The target was the lysozyme inhibitor LprI N-terminal domain-containing protein from Sphingomonas, possibly just one domain of it.

Target sequence: MCRDDGLAALDRQMASVYGSAVADADDSQRYILRQTARRFYAFRDNCGSAACIAGAYRDRISEIRDIMNGDWTPPR

Starting nanobody (VHH), numbered sequentially along the chain: QVQLQESGGGLVQAGGSLRLSCAASGNTSRIYLMGWYRQAPGKERELVASITRGGVTYYADSVKGRFTISRDNAKNTVYLQMNSLKPEDTAVYYCAASRRFHWLGVLSDETDYDYWGQGTQVTVSS

Computed backbone of the complex, before any changes:
């Protein structure tokens, strides 16, 4: 994790996007942000490669933005 | 509404290669997941490979090591590079897409996909 500069950059980007989102969120958005964060970390921690982790971070950044824009579609 | 158009199918000898393409058009901004299903005569449709917008991939065991899925988000296009083809790979290949965001890592249920292409025939002769 800490030895891959690309993953570290993605982690910092996600942290910034998440922090801004939480600051702007209403109660419903904040609840969704927290629930989806737990699911993201569970998925990331089971990735078997740096490529999987990088993809997961990119997907998480998109997810946070969709939650704040009202565009997020939950899984079935 | 999203339209999916497959191309690249055809007839190839066993051991050969084909590259399938699927271009998405219409309201594509929220497509999270794209992938390929296939259906051989008399069989149920099965998931072959999928890729998320962020690049997380899945492959069926029967194609691992032989098929590679990739995605160009700028062109809204997904590709399936099929190498070392076998007669058992003969099928109609369908492109599918979903707007649903989830972290389970595997989308195997057809009902998770909102949009489907019309299919492209791949025939692998012995």
């Amino acid at each position: 994790m800490c030895r891959d500069d690309g993953l570290a950059a993605l982690d910092r980007q996600m942290a910034s996007v998440y922090g801004s989102a939480v600051a702007d969120a209403d109660d419903s958005q904040r609840y969704i942000l927290r629930q989806t964060a737990r699911r993201f970390y569970a998925f990331r921690d089971n990735c078997g490669s740096a490529a999987c982790i990088a993809g997961a971070y990119r997907d998480r950044i998109s997810e946070i933005r969709d939650i704040m824009n009202g565009d997020w579609t939950p899984p079935r | 509404q999203v339209q999916l158009q497959e191309s690249g199918g055809g007839l190839v000898q066993a051991g050969g290669s084909l590259r399938l393409s699927c271009a998405a058009s219409g309201n594509t901004s929220r497509i999270y997941l794209m992938g390929w299903y296939r259906q051989a005569p008399g069989k149920e449709r099965e998931l072959v490979a999928s890729i998320t917008r962020g690049g997380v991939t899945y492959y069926a065991d029967s194609v691992k090591g032989r098929f590679t899925i990739s995605r160009d988000n700028a062109k809204n296009t997904v590709y399936l590079q099929m190498n070392s083809l076998k007669p058992e790979d003969t099928a109609v290949y369908y492109c599918a897409a979903s707007r649903r965001f989830h972290w389970l890592g595997v989308l195997s249920d057809e009902t998770d996909y909102d949009y489907w292409g019309q299919g492209t025939q791949v025939t692998v002769s012995s």

All structures and binding outcomes here were predicted by computation, and none was measured in an assay.

## Mutant 1

F101Y and H102N, both in CDR3, were together predicted to strengthen binding. F101 had rested against target D59, S62 and E63, with a backbone hydrogen bond to T73. Y101 lay against E63, D66 and W72 and hydrogen-bonded to D66, whose carboxylate suits a tyrosine hydroxyl. N102 gave up the histidine's contact with target P75, while binder R53 gained a salt bridge to D66. Neither substitution was tried alone, and both were carried forward.

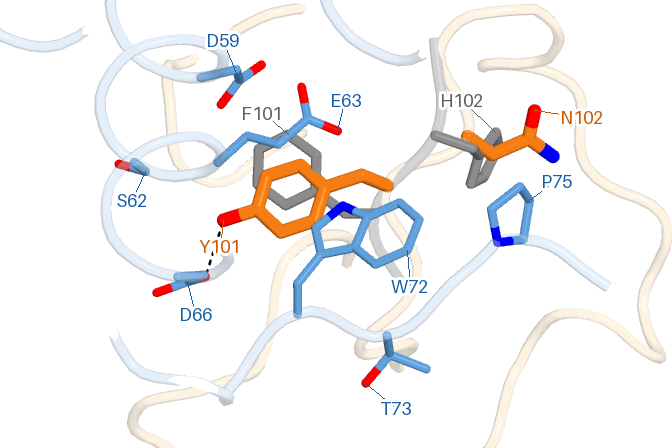
F101Y and H102N near target E63, D66, W72 and P75, with old side chains in gray, new ones in orange and target residues in blue. In every panel, a dashed line is a polar contact in that particular model; the text follows the consensus of the predictions, so the two can differ.

## Mutant 2

With Y32G in CDR1, the modelled interface deteriorated relative to the best design so far. The tyrosine had leaned on target D59, and glycine made no lasting contact. The binder also lost its links from R53 to target D66, R100 to P74 and Y101 to W72, suggesting that a side chain here helped seat the neighbouring loops. Y32 stayed.

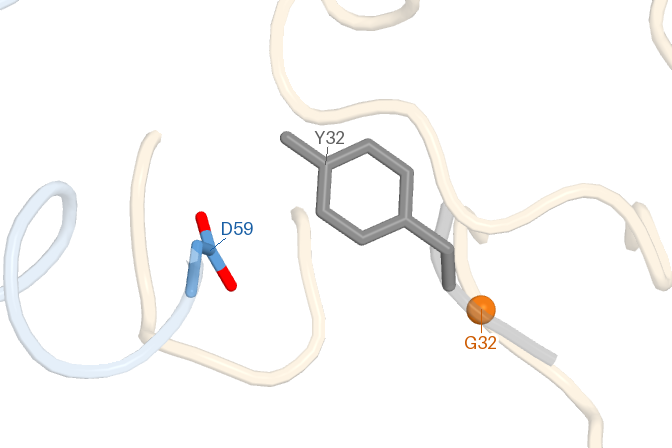
Y32G beside target D59.

## Mutant 3

L104G in CDR3 left predicted binding essentially unchanged. Neither leucine nor glycine held a steady contact with the target, so there was apparently little to lose. The substitution was not kept at this point.

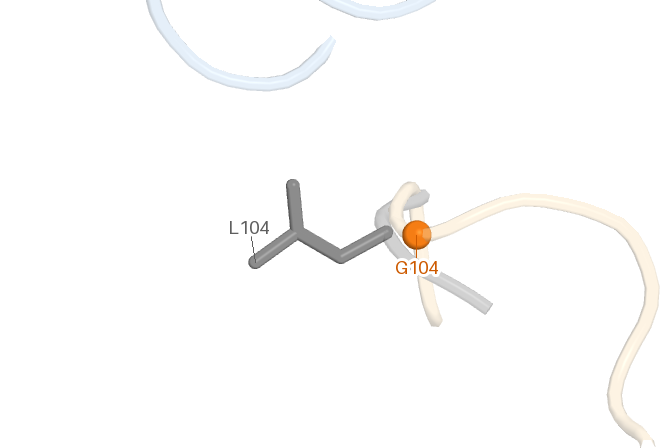
L104G, with no target residue close enough to draw.

## Mutant 4

G54S in CDR2 was predicted to weaken binding sharply. The glycine backbone had hydrogen-bonded to target R58 and D59. Serine touched target G55 and bonded further to D59, but the bond to R58 disappeared, as did binder R53's salt bridge with D66. New contacts from CDR3 to target R39 and R76 did not compensate. The loop probably sat too close to the helix to accommodate a side chain, and G54 was retained.

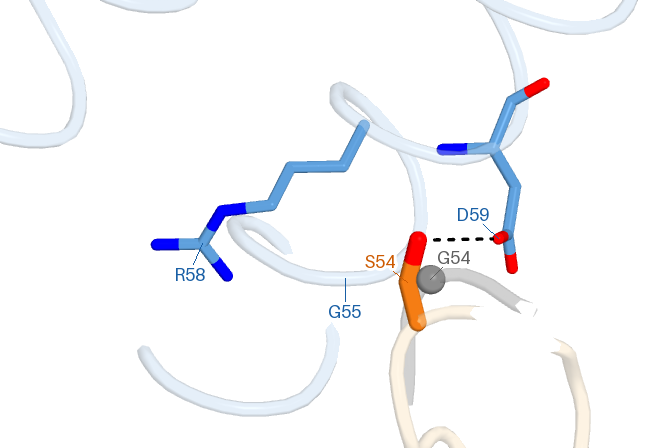
G54S against target G55, R58 and D59.

## Mutant 5

Combining Y32K in CDR1, T52S in CDR2 and L104G in CDR3 was predicted to boost binding. K32 exchanged the tyrosine's contact with target D59 for a salt bridge to D66, bringing positive charge to an acidic surface. S52 preserved the threonine's hydrogen bond to D59, G104 grazed target F43, and binder R30 stopped resting on D71. L104G alone had been neutral, which pointed to the other two without separating them. This became the best design so far.

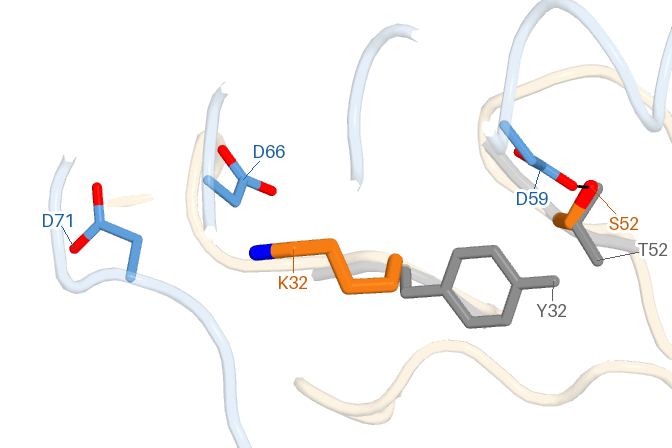
Y32K and T52S near target D59, D66 and D71.

## Mutant 6

The modelled interface deteriorated markedly with S52N in CDR2 plus W103R and T111E in CDR3. W103 had nestled among target R39, F40, F43, A56, D59, R60 and E63, hydrogen-bonding to E63, whereas arginine only brushed F43. N52 touched D59 without the serine's hydrogen bond, and binder G54 lost its bond to D59 too. E111 kept the backbone bond to target R76. Losing the tryptophan's fit was a plausible cause, though not an isolated one. None was kept.

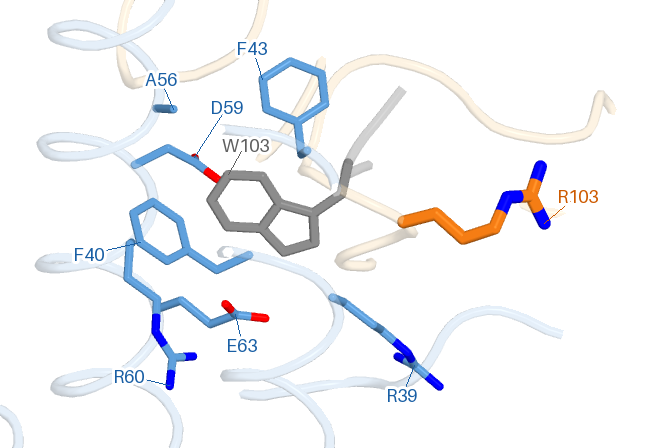
W103R among target R39, F40, F43, A56, D59, R60 and E63.

## Mutant 7

V106D and D109Y in CDR3 made no appreciable difference to predicted binding. Neither position engaged the target consistently before or after, which may explain why such different side chains were tolerated. The pair was set aside.

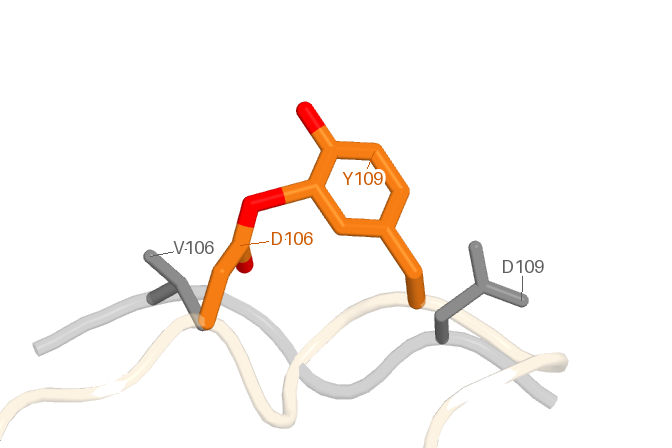
V106D and D109Y, with no target residue near enough to show.

## Mutant 8

R53Y and G54Y in CDR2, with W103M in CDR3, were predicted to diminish binding greatly. Y53 lost the salt bridge to target D66 and scarcely reached D59. Y54 lay against target G55, R58 and D59 but lacked the backbone bond to R58. M103 retained contact with target F40, A56 and D59, yet a flexible thioether could not reproduce the indole's broad coverage or its hydrogen bond to E63. Any of these could have contributed, and all were dropped.

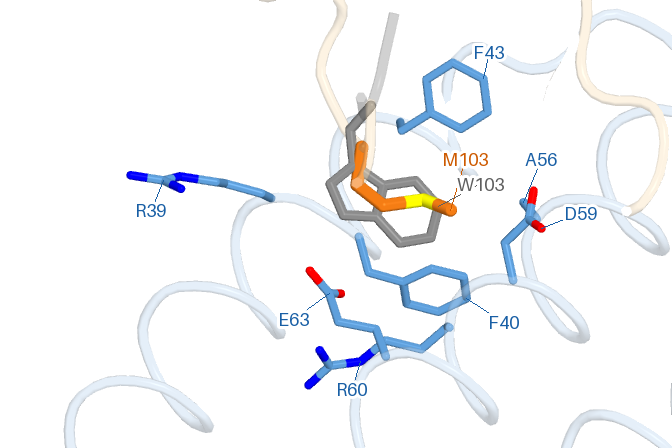
W103M at the site lined by target R39, F40, F43, A56, D59, R60 and E63.

## Mutant 9

The modelled interface improved with D112F in CDR3. The aspartate had formed a salt bridge with target R76, and phenylalanine made no persistent contact, so the local contacts did not explain the gain. Elsewhere, binder K32 settled against target D66 and hydrogen-bonded to the backbone of D71, perhaps reflecting a shift in how the loops sat. F112 joined the best design so far.

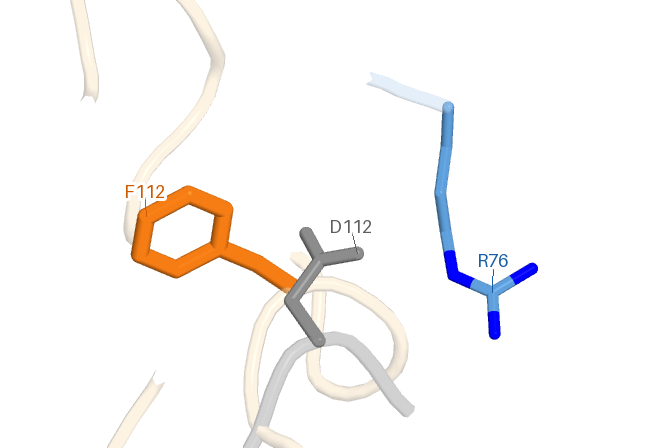
D112F near target R76.

## Mutant 10

R100G and L107V in CDR3 were predicted to weaken binding severely. R100 had lain along target T73 and R76 and hydrogen-bonded to the P74 backbone, despite the nearby positive charge of R76. Glycine kept none of this. Binder K32 lost its recently gained contacts and R53 its salt bridge, although R30 gained one with target D71. Position 107 stayed clear of the target, making R100G the likelier cause. Neither was carried forward.

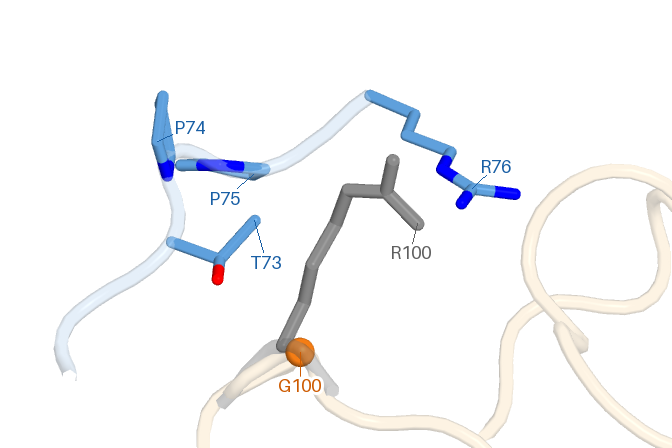
R100G beside target T73, P74, P75 and R76.

## Mutant 11

W103E in CDR3 was predicted to diminish binding drastically. The mutant could not be placed on the target with confidence, so its contacts could not be read. Glutamate would remove the large ring from target F40, F43 and A56 and bring negative charge near D59 and E63. As a lone substitution, it gave the clearest evidence for W103, which stayed.

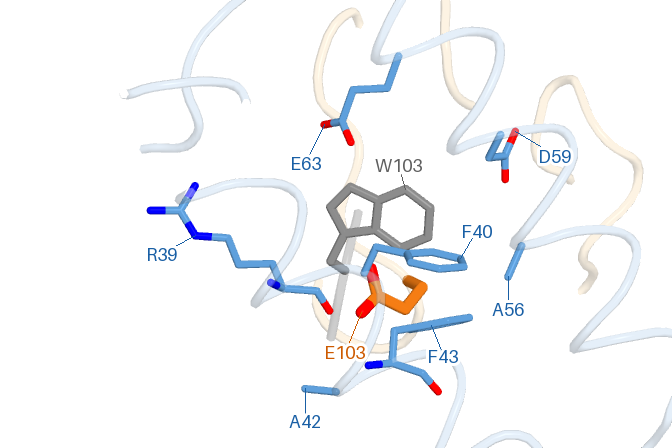
W103E, laid onto the earlier design's pose, near target R39, F40, F43, D59 and E63.

## Mutant 12

K32H in CDR1, with Y101N and T111E in CDR3, made the modelled interface deteriorate. H32 touched target D59 but lost the salt bridge to D66 and the bond to D71, as might be expected of a shorter, mostly neutral side chain. Y101 had by now covered target D59, S62, E63 and W72, bonding to D66 and the S62 and E63 backbones, whereas asparagine only skimmed D59 and E63. E111 lost the backbone bond to target R76. The costs could not be separated, and none was kept.

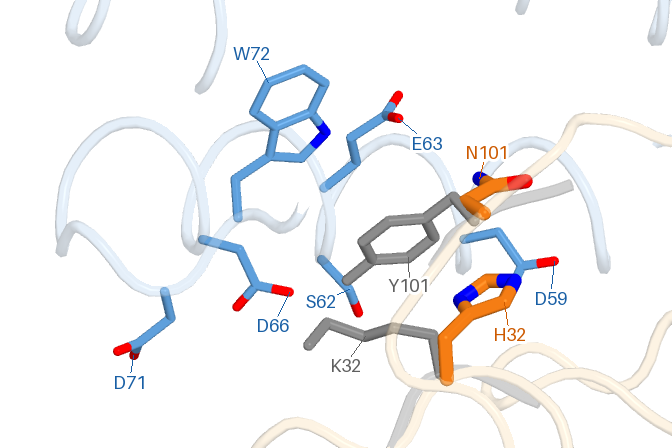
Y101N and K32H near target D59, S62, E63, D66, D71 and W72.

## Mutant 13

Predicted binding was greatly weakened by G54A in CDR2 together with Y101F in CDR3. Like serine earlier, A54 touched target G55 and lost the backbone bond to R58. F101 still lay against target D59, S62 and E63, but lacked the tyrosine's hydrogen bonds and its contact with W72. Binder K32 also loosened from D66 and D71. Both the added methyl and the missing hydroxyl may have mattered, and neither change was adopted.

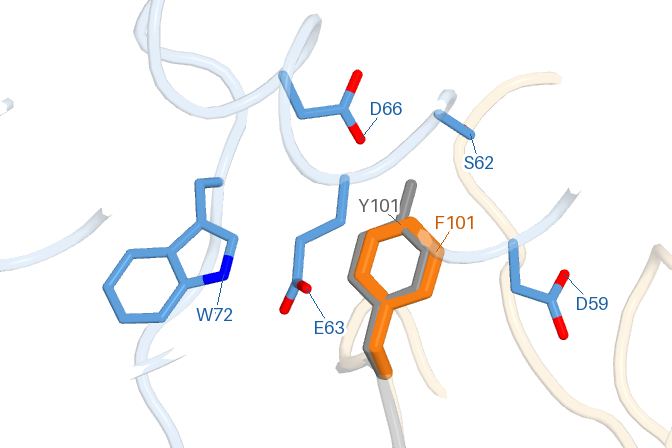
Y101F near target D59, S62, E63, D66 and W72.

## Mutant 14

G54L in CDR2 and W103R in CDR3 were predicted to weaken binding by a wide margin. No reliable bound arrangement emerged. Leucine presumably crowded the glycine's approach to target R58 and D59, while arginine was probably a poor replacement for the indole beside F40 and F43. Both were discarded.

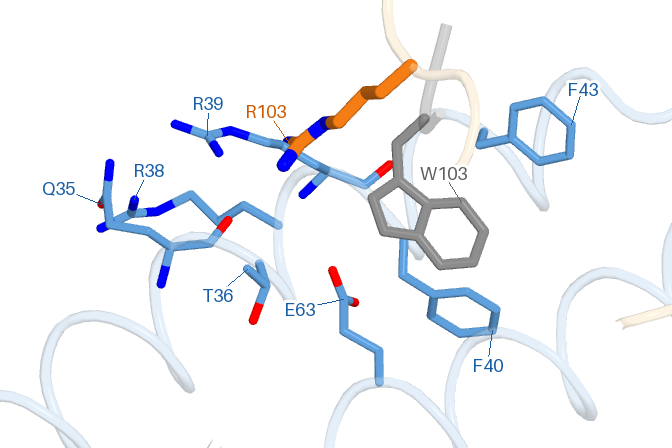
W103R, laid onto the earlier design's pose, near target R38, R39, F40, F43 and E63.

## Mutant 15

With G54A in CDR2 and R100Q and W103V in CDR3, the modelled interface deteriorated steeply. A54 lost its backbone bonds to target R58 and D59, and valine, much smaller than tryptophan, made only glancing contacts at that residue's site. Q100 kept the bond to the target P74 backbone and touched P75 instead of T73 and R76. Binder V56 also slipped off target F43. Glutamine's own effect could not be judged in this company, and none was retained.

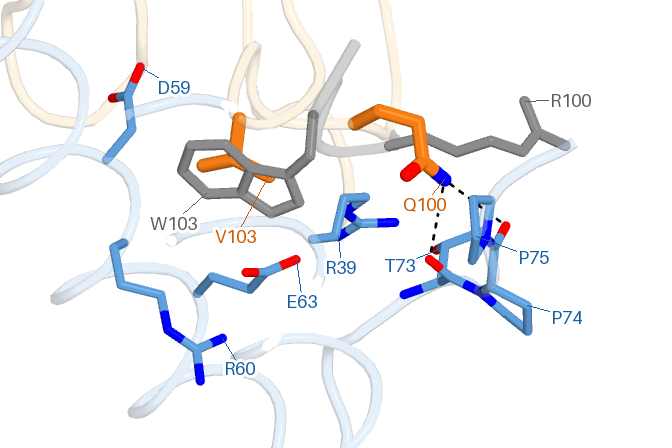
W103V and R100Q near target R39, D59, R60, E63, T73, P74 and P75.

## Mutant 16

R99K in CDR3 was predicted to leave binding about the same. Arginine had rested on target T73, which lysine touched only lightly, and binder R53 picked up contact with S62. The swap conserved the charge at what seemed a peripheral position. R99 stayed.

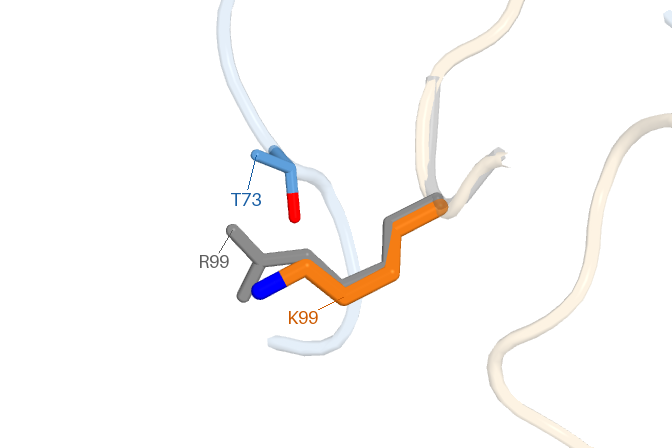
R99K beside target T73.

## Mutant 17

S52A in CDR2, with Y101G and T111N in CDR3, was predicted to diminish binding heavily. The binder's position on the target became uncertain, leaving no dependable contacts to compare. Alanine lacked the hydroxyl that had bonded to target D59, and glycine removed the ring spanning D59 to W72. Asparagine could in principle have kept the backbone bond to target R76, but its effect was not isolated. None was carried forward.

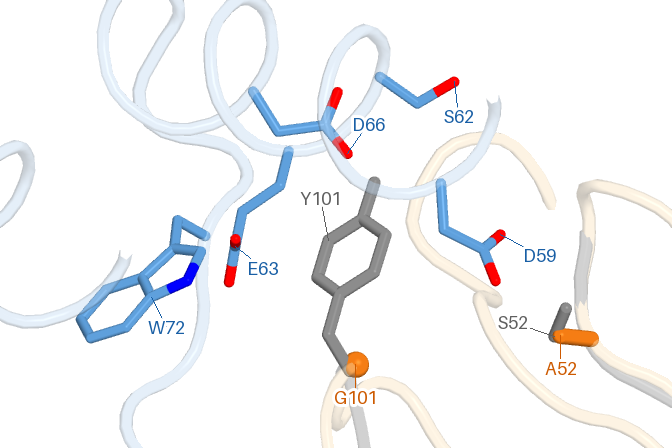
Y101G and S52A, laid onto the earlier design's pose, near target D59, S62, E63, D66 and W72.

## Final design

The best design overall was mutant 9, carrying Y32K, T52S, F101Y, H102N, L104G and D112F. It was predicted to bind far more strongly than the starting nanobody, with a confidently modelled interface.

Final sequence: QVQLQESGGGLVQAGGSLRLSCAASGNTSRIKLMGWYRQAPGKERELVASISRGGVTYYADSVKGRFTISRDNAKNTVYLQMNSLKPEDTAVYYCAASRRYNWGGVLSDETFYDYWGQGTQVTVSS

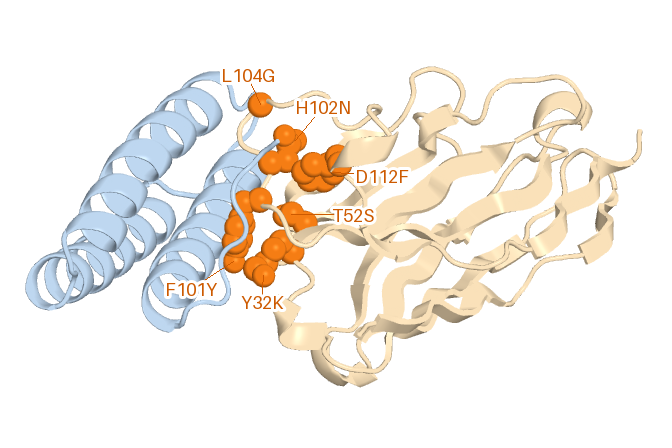
The whole final complex, with the target in pale blue, the binder in pale orange and side chains that differ from the start as orange spheres.

## What the predictions favored

On the target's helices, the predictions favored tryptophan at binder position 103, covering target F40, F43 and their neighbours while hydrogen-bonding to E63. They also favored glycine at 54, whose backbone bonded to target R58 and D59. Every mutant that replaced either was predicted to bind far more weakly, though only W103E and G54S were tried alone.

The acidic stretch of target D59, E63 and D66 was best matched by hydrogen-bond donors and positive charge: a small hydroxyl side chain at binder 52, tyrosine at 101, lysine at 32 and arginine at 53. These preferences came largely from combined substitutions and were less certain individually. Binder V56 added nonpolar contact with target F43, while R100 and the T111 backbone held the target's C-terminal loop. Phenylalanine was preferred to aspartate at binder 112 for reasons that remained unclear, and the changes tried at 99, 104, 106 and 109 mattered little.

The predictions argued against any side chain at binder 54, a smaller or charged residue at 103, stripping 32 or 100 down to glycine, and giving up the ring or hydroxyl at 101.